# Designing a minibinder against a PadR-family protein

The target is a transcription regulator PadR N-terminal domain-containing protein from Bacillota, possibly just one domain of it.

Target sequence: MPSLPTLLVLRALESGPMHGYKIARWIEQKSTDTLIMKEGTLYPLLHQLERKGYLKSDWQAVESERKVKVYTLTEKGSGHLENERQEWSLRTEVVQRVLFGKEATSYGVV

Starting minibinder, 79 residues: MSKEEQLEDIEIFVEQAWEYIIAFEETGNKKPLYKYLRKQIKRFGLDVSEYEYLFKTEDPDEIFEYVLEMAEELRERIQ

Predicted complex (target, then binder):
């Protein structure tokens, strides 16, 4: 079952290749600091997603002898993201209905 | 070095340390991981005595937790 952290990581990389800490910052920025992706969760998840073929990575030189790992969404990962996004959209609608009742259309009430 | 560059340096450290931990898990060989961590402790001016258990444990999860603690201390120094 896909998880929210997985959805968020794949969505960040849909925007373009990123190294790990930038993925976390992208998620924080887009959620206005509501969702925090801790490094202790992030790096094991990136490893897992790469093993599943949803991501690939390449080393990029940053300074003299230093390197960072840049992650890129694969076509398999992109397809998985699309399926997960649609599933989350349906779940969110159902959960909203359960938690707050059926949202009647509030036409003309602005 | 700007605060942003210092924070990036710390984040690169965490990322690299994670890769050494993965290599240790795959090979069973802690020497490259220990060498890297000792070098980084020295480079950042951290107190190695605060991380003594790091070099005694064989649990990769515990090792990564120490890496995260080092990163947190380094971030506090920047403030």
């Amino acid at each position: 079952m896909p998880s929210l952290p997985t959805l968020l990581v794949l969505r960040a990389l849909e925007s373009g290749p990123m190294h790990g800490y930038k993925i976390a910052r992208w998620i924080e920025q887009k959620s206005t600091d509501t969702l925090i992706m801790k490094e202790g969760t992030l790096y094991p998840l990136l490893h897992q997603l790469e093993r599943k073929g949803y991501l690939k990575s390449d080393w990029q030189a940053v300074e003299s002898e230093r390197k960072v790992k840049v992650y890129t969404l694969t076509e398999k990962g992109s397809g998985h993201l699309e399926n997960e996004r649609q599933e989350w959209s349906l779940r969110t609608e159902v959960v909203q209905r359960v938690l707050f009742g059926k949202e009647a259309t509030s036409y003309g009430v602005v | 070095m700007s605060k942003e560059e210092q924070l990036e340096d710390i984040e690169i450290f965490v990322e690299q340390a994670w890769e050494y931990i993965i290599a240790f898990e795959e090979t069973g060989n802690k020497k490259p991981l220990y060498k890297y961590l000792r070098k980084q402790i020295k480079r950042f001016g951290l107190d190695v005595s605060e991380y003594e258990y790091l070099f005694k444990t064989e649990d990769p999860d515990e090792i990564f937790e120490y890496v995260l603690e080092m990163a947190e201390e380094l971030r506090e120094r920047i403030q």

The target site spans helices carrying Y21, R25, E39, G40, Y43, P44 and H47, strands carrying W59, V62, R66, K67, V68 and K69, and a loop carrying H19. The binder meets it mainly through helices 1 and 4. All structures and binding effects here are computational predictions, with no experimental measurement behind them.

Each step makes substitutions in the baseline, the best design so far, and is judged against it.

## Helices 1 and 4 across the site

Step 1. Is the F64M variant predicted to retain less affinity than the baseline?

Result: Yes, it retains less. Binder F64, in helix 4, rests against target Y43, and with methionine there the complex cannot be modelled reliably. A flexible chain may be a poor stand-in for a flat, rigid ring. F64 stays.

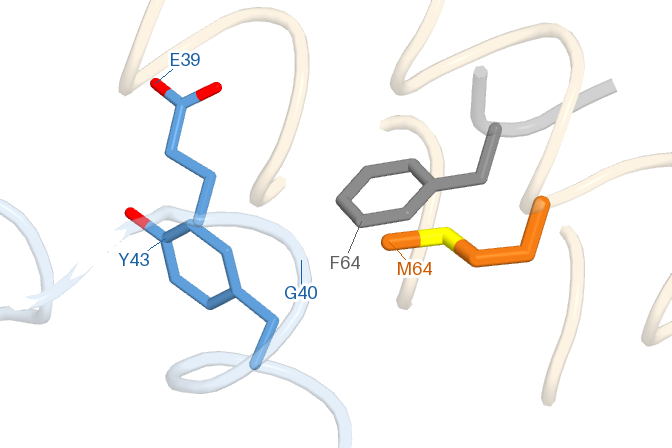
F64M beside target E39, G40 and Y43, with the old side chain gray, the new one orange and target residues blue. The close-ups each come from a single predicted structure, whose polar contacts are dashed; the description keeps to bonds found in a majority of the models.

Step 2. Is the I12W+F13K+E19W variant predicted to be worse at binding than the baseline?

Result: No, it is about equivalent. In helix 1, W12 trades target V68 for R66 and a hydrogen bond to the K67 backbone, while binder K13 brings a like charge near R66. Binder W19 gives up the salt bridge to target K69 but lies against W59, K69 and Y71. Binder V14 and E15 lose some packing. Gains and losses may cancel, and nothing is carried forward.

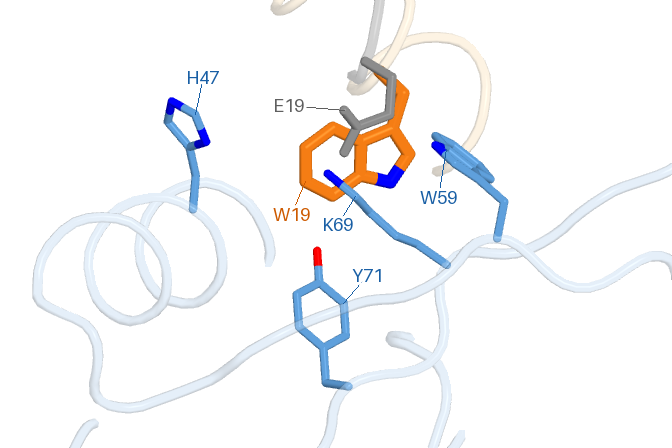
E19W with target H47, W59, K69 and Y71.

Step 3. How would E15S+W18Y change the binder's modelled engagement with the target?

Result: It leaves engagement about unchanged. Binder S15 keeps target Y43 but lets go of V68 and K69, including a backbone hydrogen bond. Binder Y18 keeps target Y43 and P44 but loses H47. Those lost contacts appear dispensable here. The baseline stands.

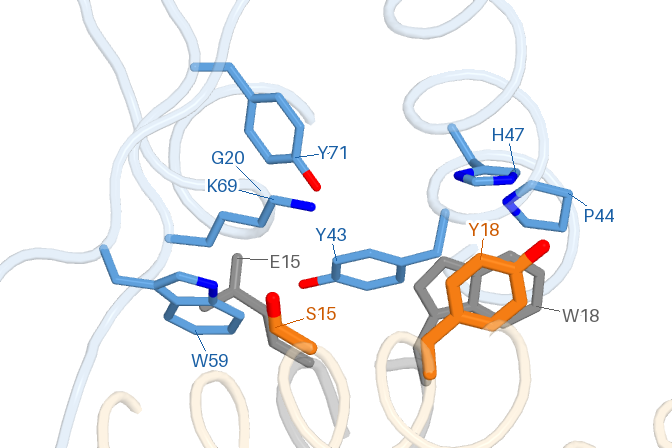
E15S+W18Y with target residues including Y43, P44, H47 and K69.

Step 4. If F64Q were made, would predicted binding suffer?

Result: Yes, it would suffer. A polar amide replaces the ring that met target Y43, and no dependable binding arrangement emerges. Since methionine also falls short, this position seems to prefer an aromatic ring to a flexible chain of either polarity. F64 stays.

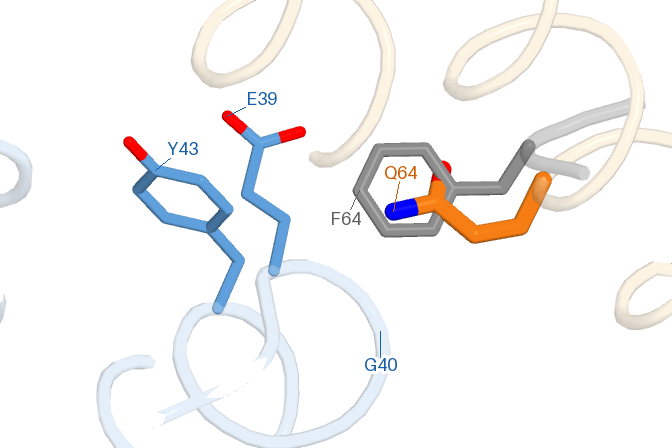
F64Q with target E39, G40 and Y43.

## The edges and the salt bridge to target E39

Step 5. With E8V+E26G, is predicted binding increased, decreased or unchanged?

Result: Essentially unchanged. Binder E8 only grazes target H19 and V62, as binder E26 does target H47. Neither replacement makes a lasting contact, and binder Q16 slips off target W59. These glutamates apparently contribute little. The pair is not adopted.

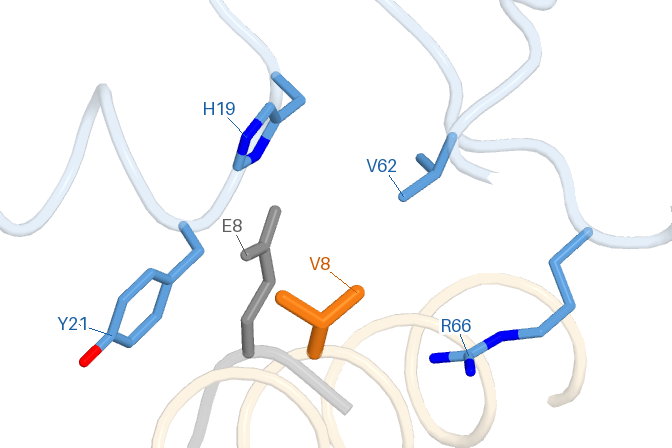
E8V with target H19, Y21, V62 and R66.

Step 6. Would R75F help or hurt the predicted interaction?

Result: Hurt. Binder R75, in helix 4, forms a salt bridge with target E39. Phenylalanine cannot pair with a carboxylate, and the variant's placement is uncertain. The lost charge pair is a likely cause, and R75 stays.

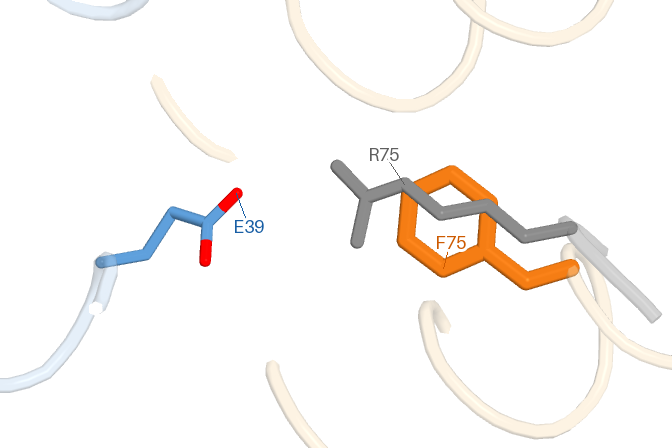
R75F with target E39.

Step 7. Is the E8L+E15I+R75H variant expected to retain less affinity than the baseline?

Result: Yes, it retains less. The substitutions replace binder E8 at the edge, E15 with its hydrogen bond to the target K69 backbone, and R75 with its salt bridge. There is no trustworthy complex to inspect. Step 6 makes the loss of R75 a suspect, though its share is not isolated. All three are discarded.

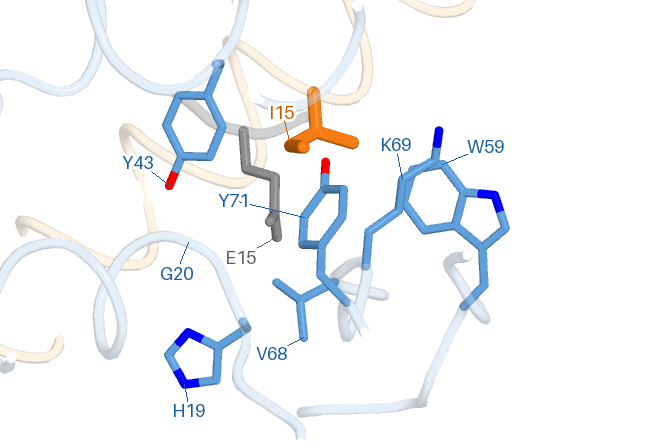
E15I with target residues including Y43, W59, V68 and K69.

Step 8. Is the E8F variant predicted to be worse at binding than the baseline?

Result: No, it is better. Where glutamate hardly reached the target, F8 settles against target V62 and V68. Binder R43 also no longer sits near the like charge of target R66. A large hydrophobic ring probably covers this valine patch in a way the short V8 of step 5 could not. E8F joins the baseline.

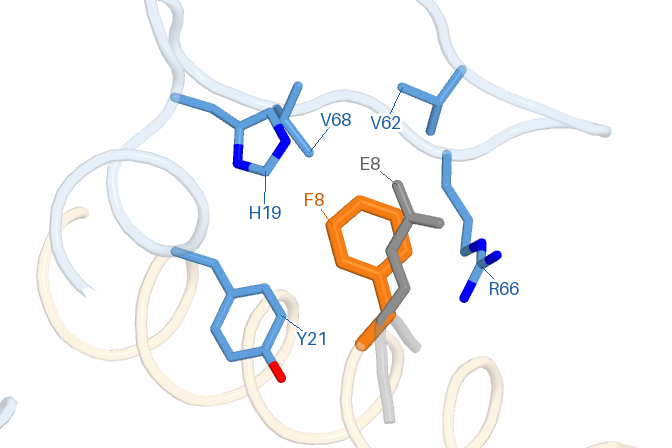
E8F with target H19, Y21, V62, R66 and V68.

## Around target K69, Y43 and H47

Step 9. How would E19N+L68R+R75K change modelled engagement?

Result: It weakens engagement greatly. Binder E19 and R75 form salt bridges with target K69 and E39 respectively, and binder L68 skims target E39 and G40. The variant cannot be placed with confidence. Removing one bridge, shortening the basic partner in the other and crowding position 68 could each contribute. The baseline stands.

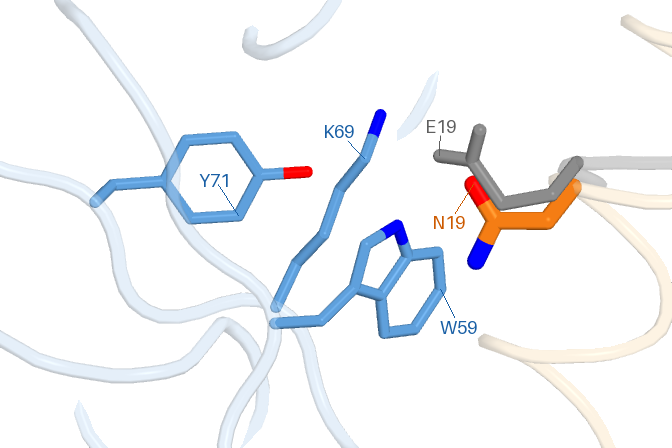
E19N with target W59, K69 and Y71.

Step 10. If E19A were made, would predicted binding suffer?

Result: Yes, it would suffer. Alanine still touches target W59 but loses the packing and salt bridge with K69. Nearby contacts rearrange: binder F8 moves from target V68 to Y21, binder E15 leaves target K69 for the G20 backbone, and binder Q16 bonds to the target K67 backbone. The charge pair seems to help hold helix 1 in place. E19 stays.

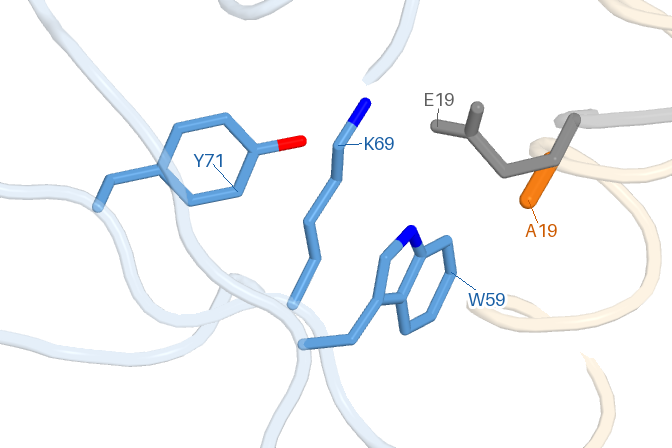
E19A with target W59, K69 and Y71.

Step 11. With W18H, is computed binding increased, decreased or unchanged?

Result: Decreased. Binder W18 spans target Y43, P44 and H47, whereas the smaller histidine reaches only Y43. Binder E15 also loses target V68. Reduced coverage of the surface is the likely cost in this setting, and the substitution is set aside.

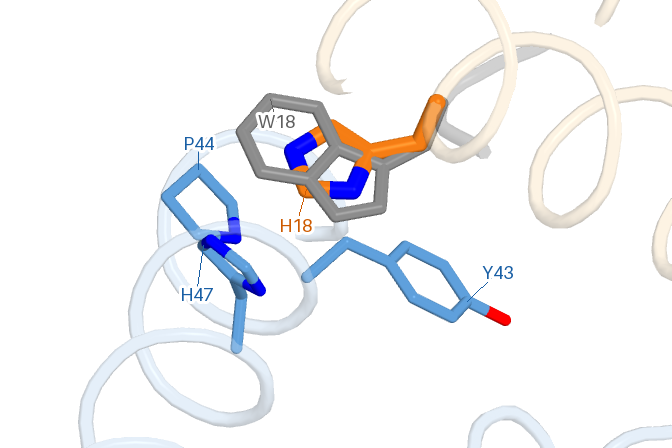
W18H with target Y43, P44 and H47.

Step 12. Would E11Q+Q16R+L68E help or hurt the predicted interaction?

Result: Hurt, and badly. Binder Q11 removes a like charge near target E39, keeps Y21 and hydrogen-bonds to Y43. Binder R16 still meets target W59. Binder E68 and F64 both press against target E39 and G40, with E68 bonding to the G40 backbone. These added contacts do not explain the decline, although placing a new carboxylate against target E39 may be costly. None is kept.

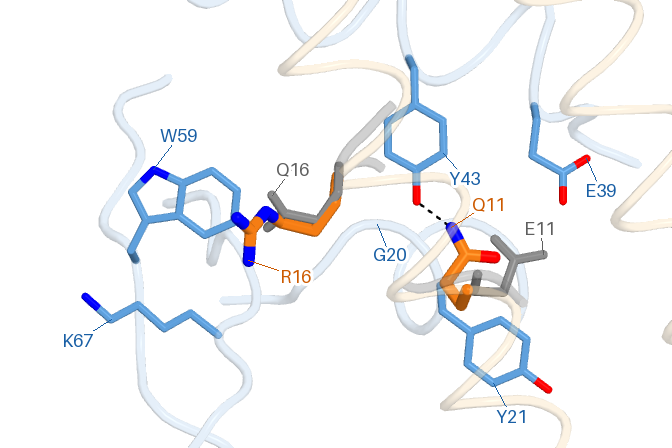
E11Q+Q16R with target residues including Y21, E39, Y43 and W59.

Step 13. Is the E11L+E19Q variant predicted to retain less affinity than the baseline?

Result: Yes, it retains less. Binder L11 keeps target Y21 and sheds the repulsion with E39. Binder Q19 reduces the salt bridge with target K69 to a hydrogen bond, and binder Q16 loses target W59. This fits a preference for negative charge at position 19, though the substitutions are not separated. The baseline stands.

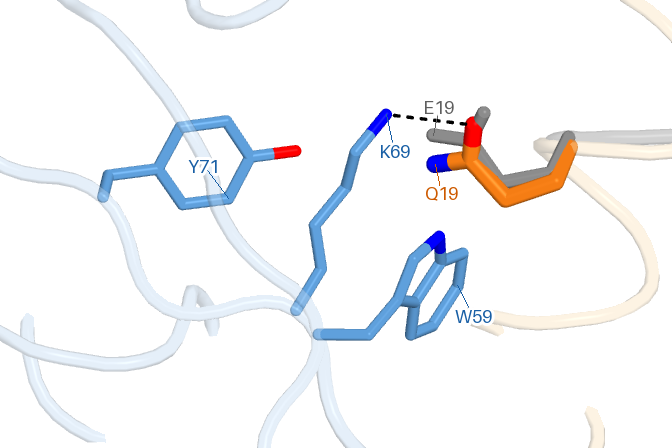
E19Q with target W59, K69 and Y71.

Step 14. Is the I22V variant expected to be worse at binding than the baseline?

Result: No, it is about equivalent. Valine touches target H47 just as isoleucine does, so the extra carbon seems to matter little. I22 stays.

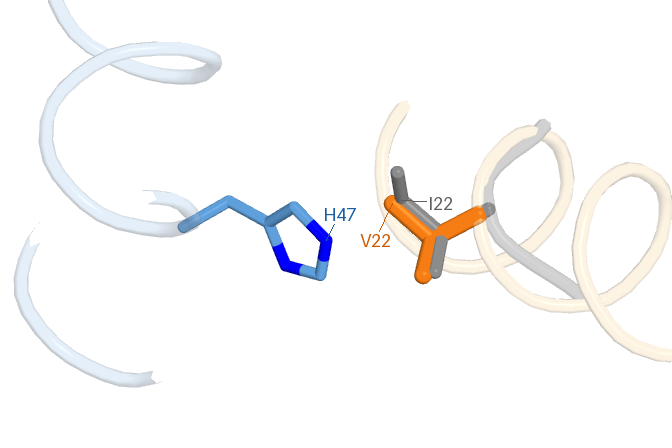
I22V with target H47.

## Around target Y21 and its neighbours

Step 15. How would E11H+E15S+W18H change modelled engagement?

Result: It strengthens engagement greatly. Binder E11 held a negative charge near target E39. H11 instead nestles among target Y21, E39 and Y43, hydrogen-bonding to E39 and Y43. Binder S15 keeps only target Y43, while binder H18 now spans target Y43, P44 and H47. Binder E4 and L7 gain contact with target Y21, and E4 forms a salt bridge with target R25. Meanwhile binder Q16 leaves target W59, and binder F64 leaves target Y43.

W18H alone lowered predicted binding, so context matters. Perhaps H11 and the small S15 let helix 1 seat differently, but the credit belongs to the combination. All three join the baseline.

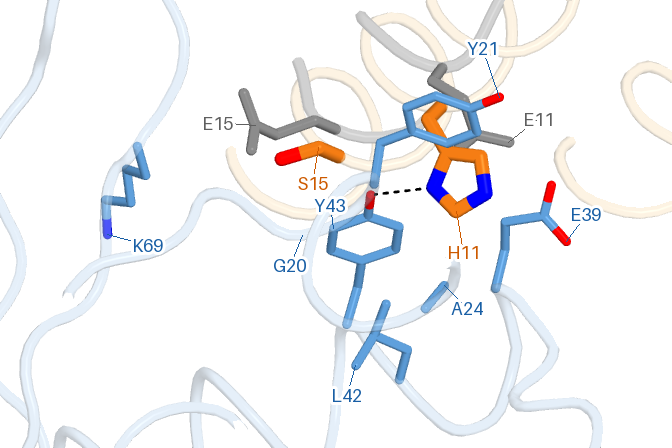
E11H+E15S with target residues including Y21, E39, Y43 and K69.

Step 16. If E4D+I12V were made, would predicted binding suffer?

Result: No, it would actually improve. Binder D4 keeps the salt bridge to target R25 and the packing against Y21, and adds a hydrogen bond to Y21. Binder V12 meets target V68 as isoleucine did. The new hydrogen bond is a plausible reason, but neither substitution is tested alone. Both join the baseline.

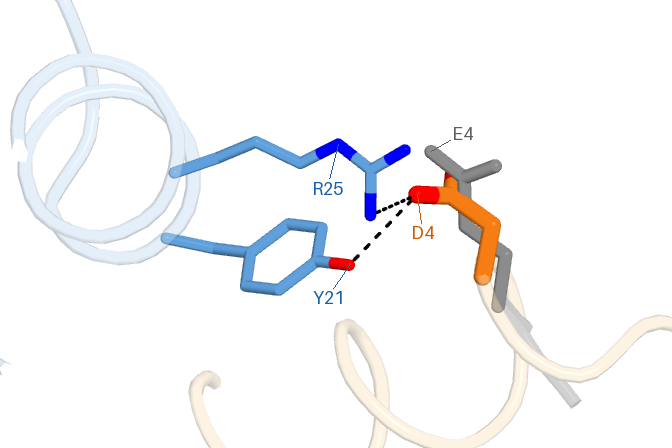
E4D with target Y21 and R25.

Step 17. With D4Y+L7S+F64Q, is predicted binding increased, decreased or unchanged?

Result: Sharply decreased. The binder gives up the acid paired with target R25, the leucine against target Y21 and the ring now lying over target G40 and P44. No convincing complex is predicted. F64Q was harmful alone in step 4, and the other losses may add to it. All three are discarded.

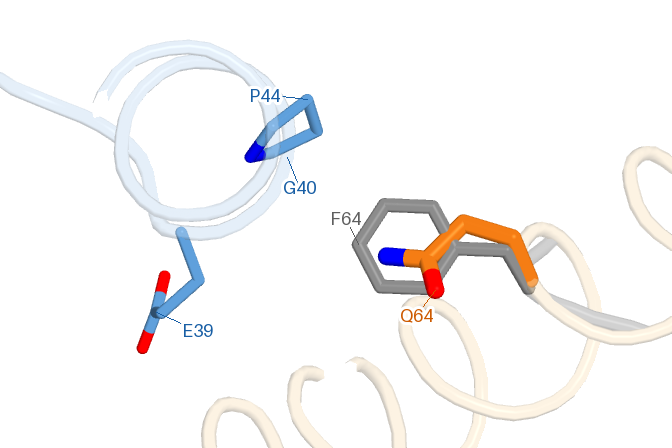
F64Q, with the variant laid onto the earlier design's pose, beside target E39, G40 and P44.

## The whole interface

The best design is the baseline from step 16. It carries E4D+E8F+E11H+I12V+E15S+W18H and is predicted to bind far better than the start, with a confidently modelled interface.

Final sequence: MSKDEQLFDIHVFVSQAHEYIIAFEETGNKKPLYKYLRKQIKRFGLDVSEYEYLFKTEDPDEIFEYVLEMAEELRERIQ

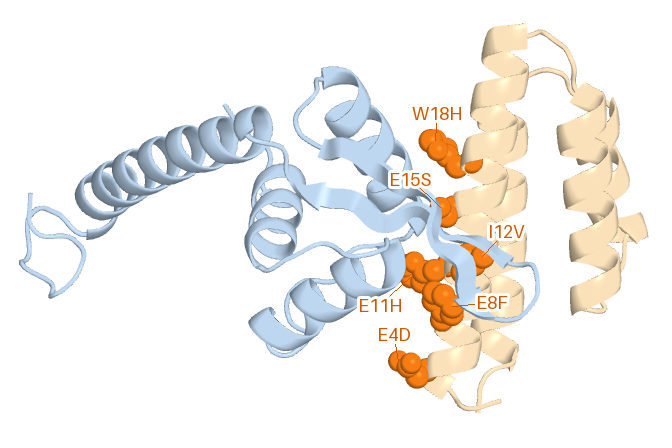
The final complex, with the target pale blue, the binder pale orange and side chains that differ from the start as orange spheres.

What does this target want from a binder? The predictions favor complementary charges: an acid at binder position 19 for target K69, and arginine at 75 for target E39. Single substitutions support both. Binder D4 and D9 also pair with target R25 and R66 respectively, though their contributions are not isolated.

For packing, they favor phenylalanine at binder position 8, over target H19, Y21, V62 and V68, and at position 64, over target G40 and P44. The aliphatic binder residues L7, V12, V14, I22 and L68 fill in around them, and valine serves about equally well at 22. Around target Y43 they favor binder H11, S15 and H18 as a set: a hydrogen-bonding ring, a small side chain and a ring reaching target P44 and H47.

The predictions argue against neutralizing binder positions 19 or 75, replacing F64 with a flexible chain, or swapping W18 for histidine on its own. Charge at binder position 68 also deserves caution, since variants carrying either sign fare far worse, although both include other substitutions.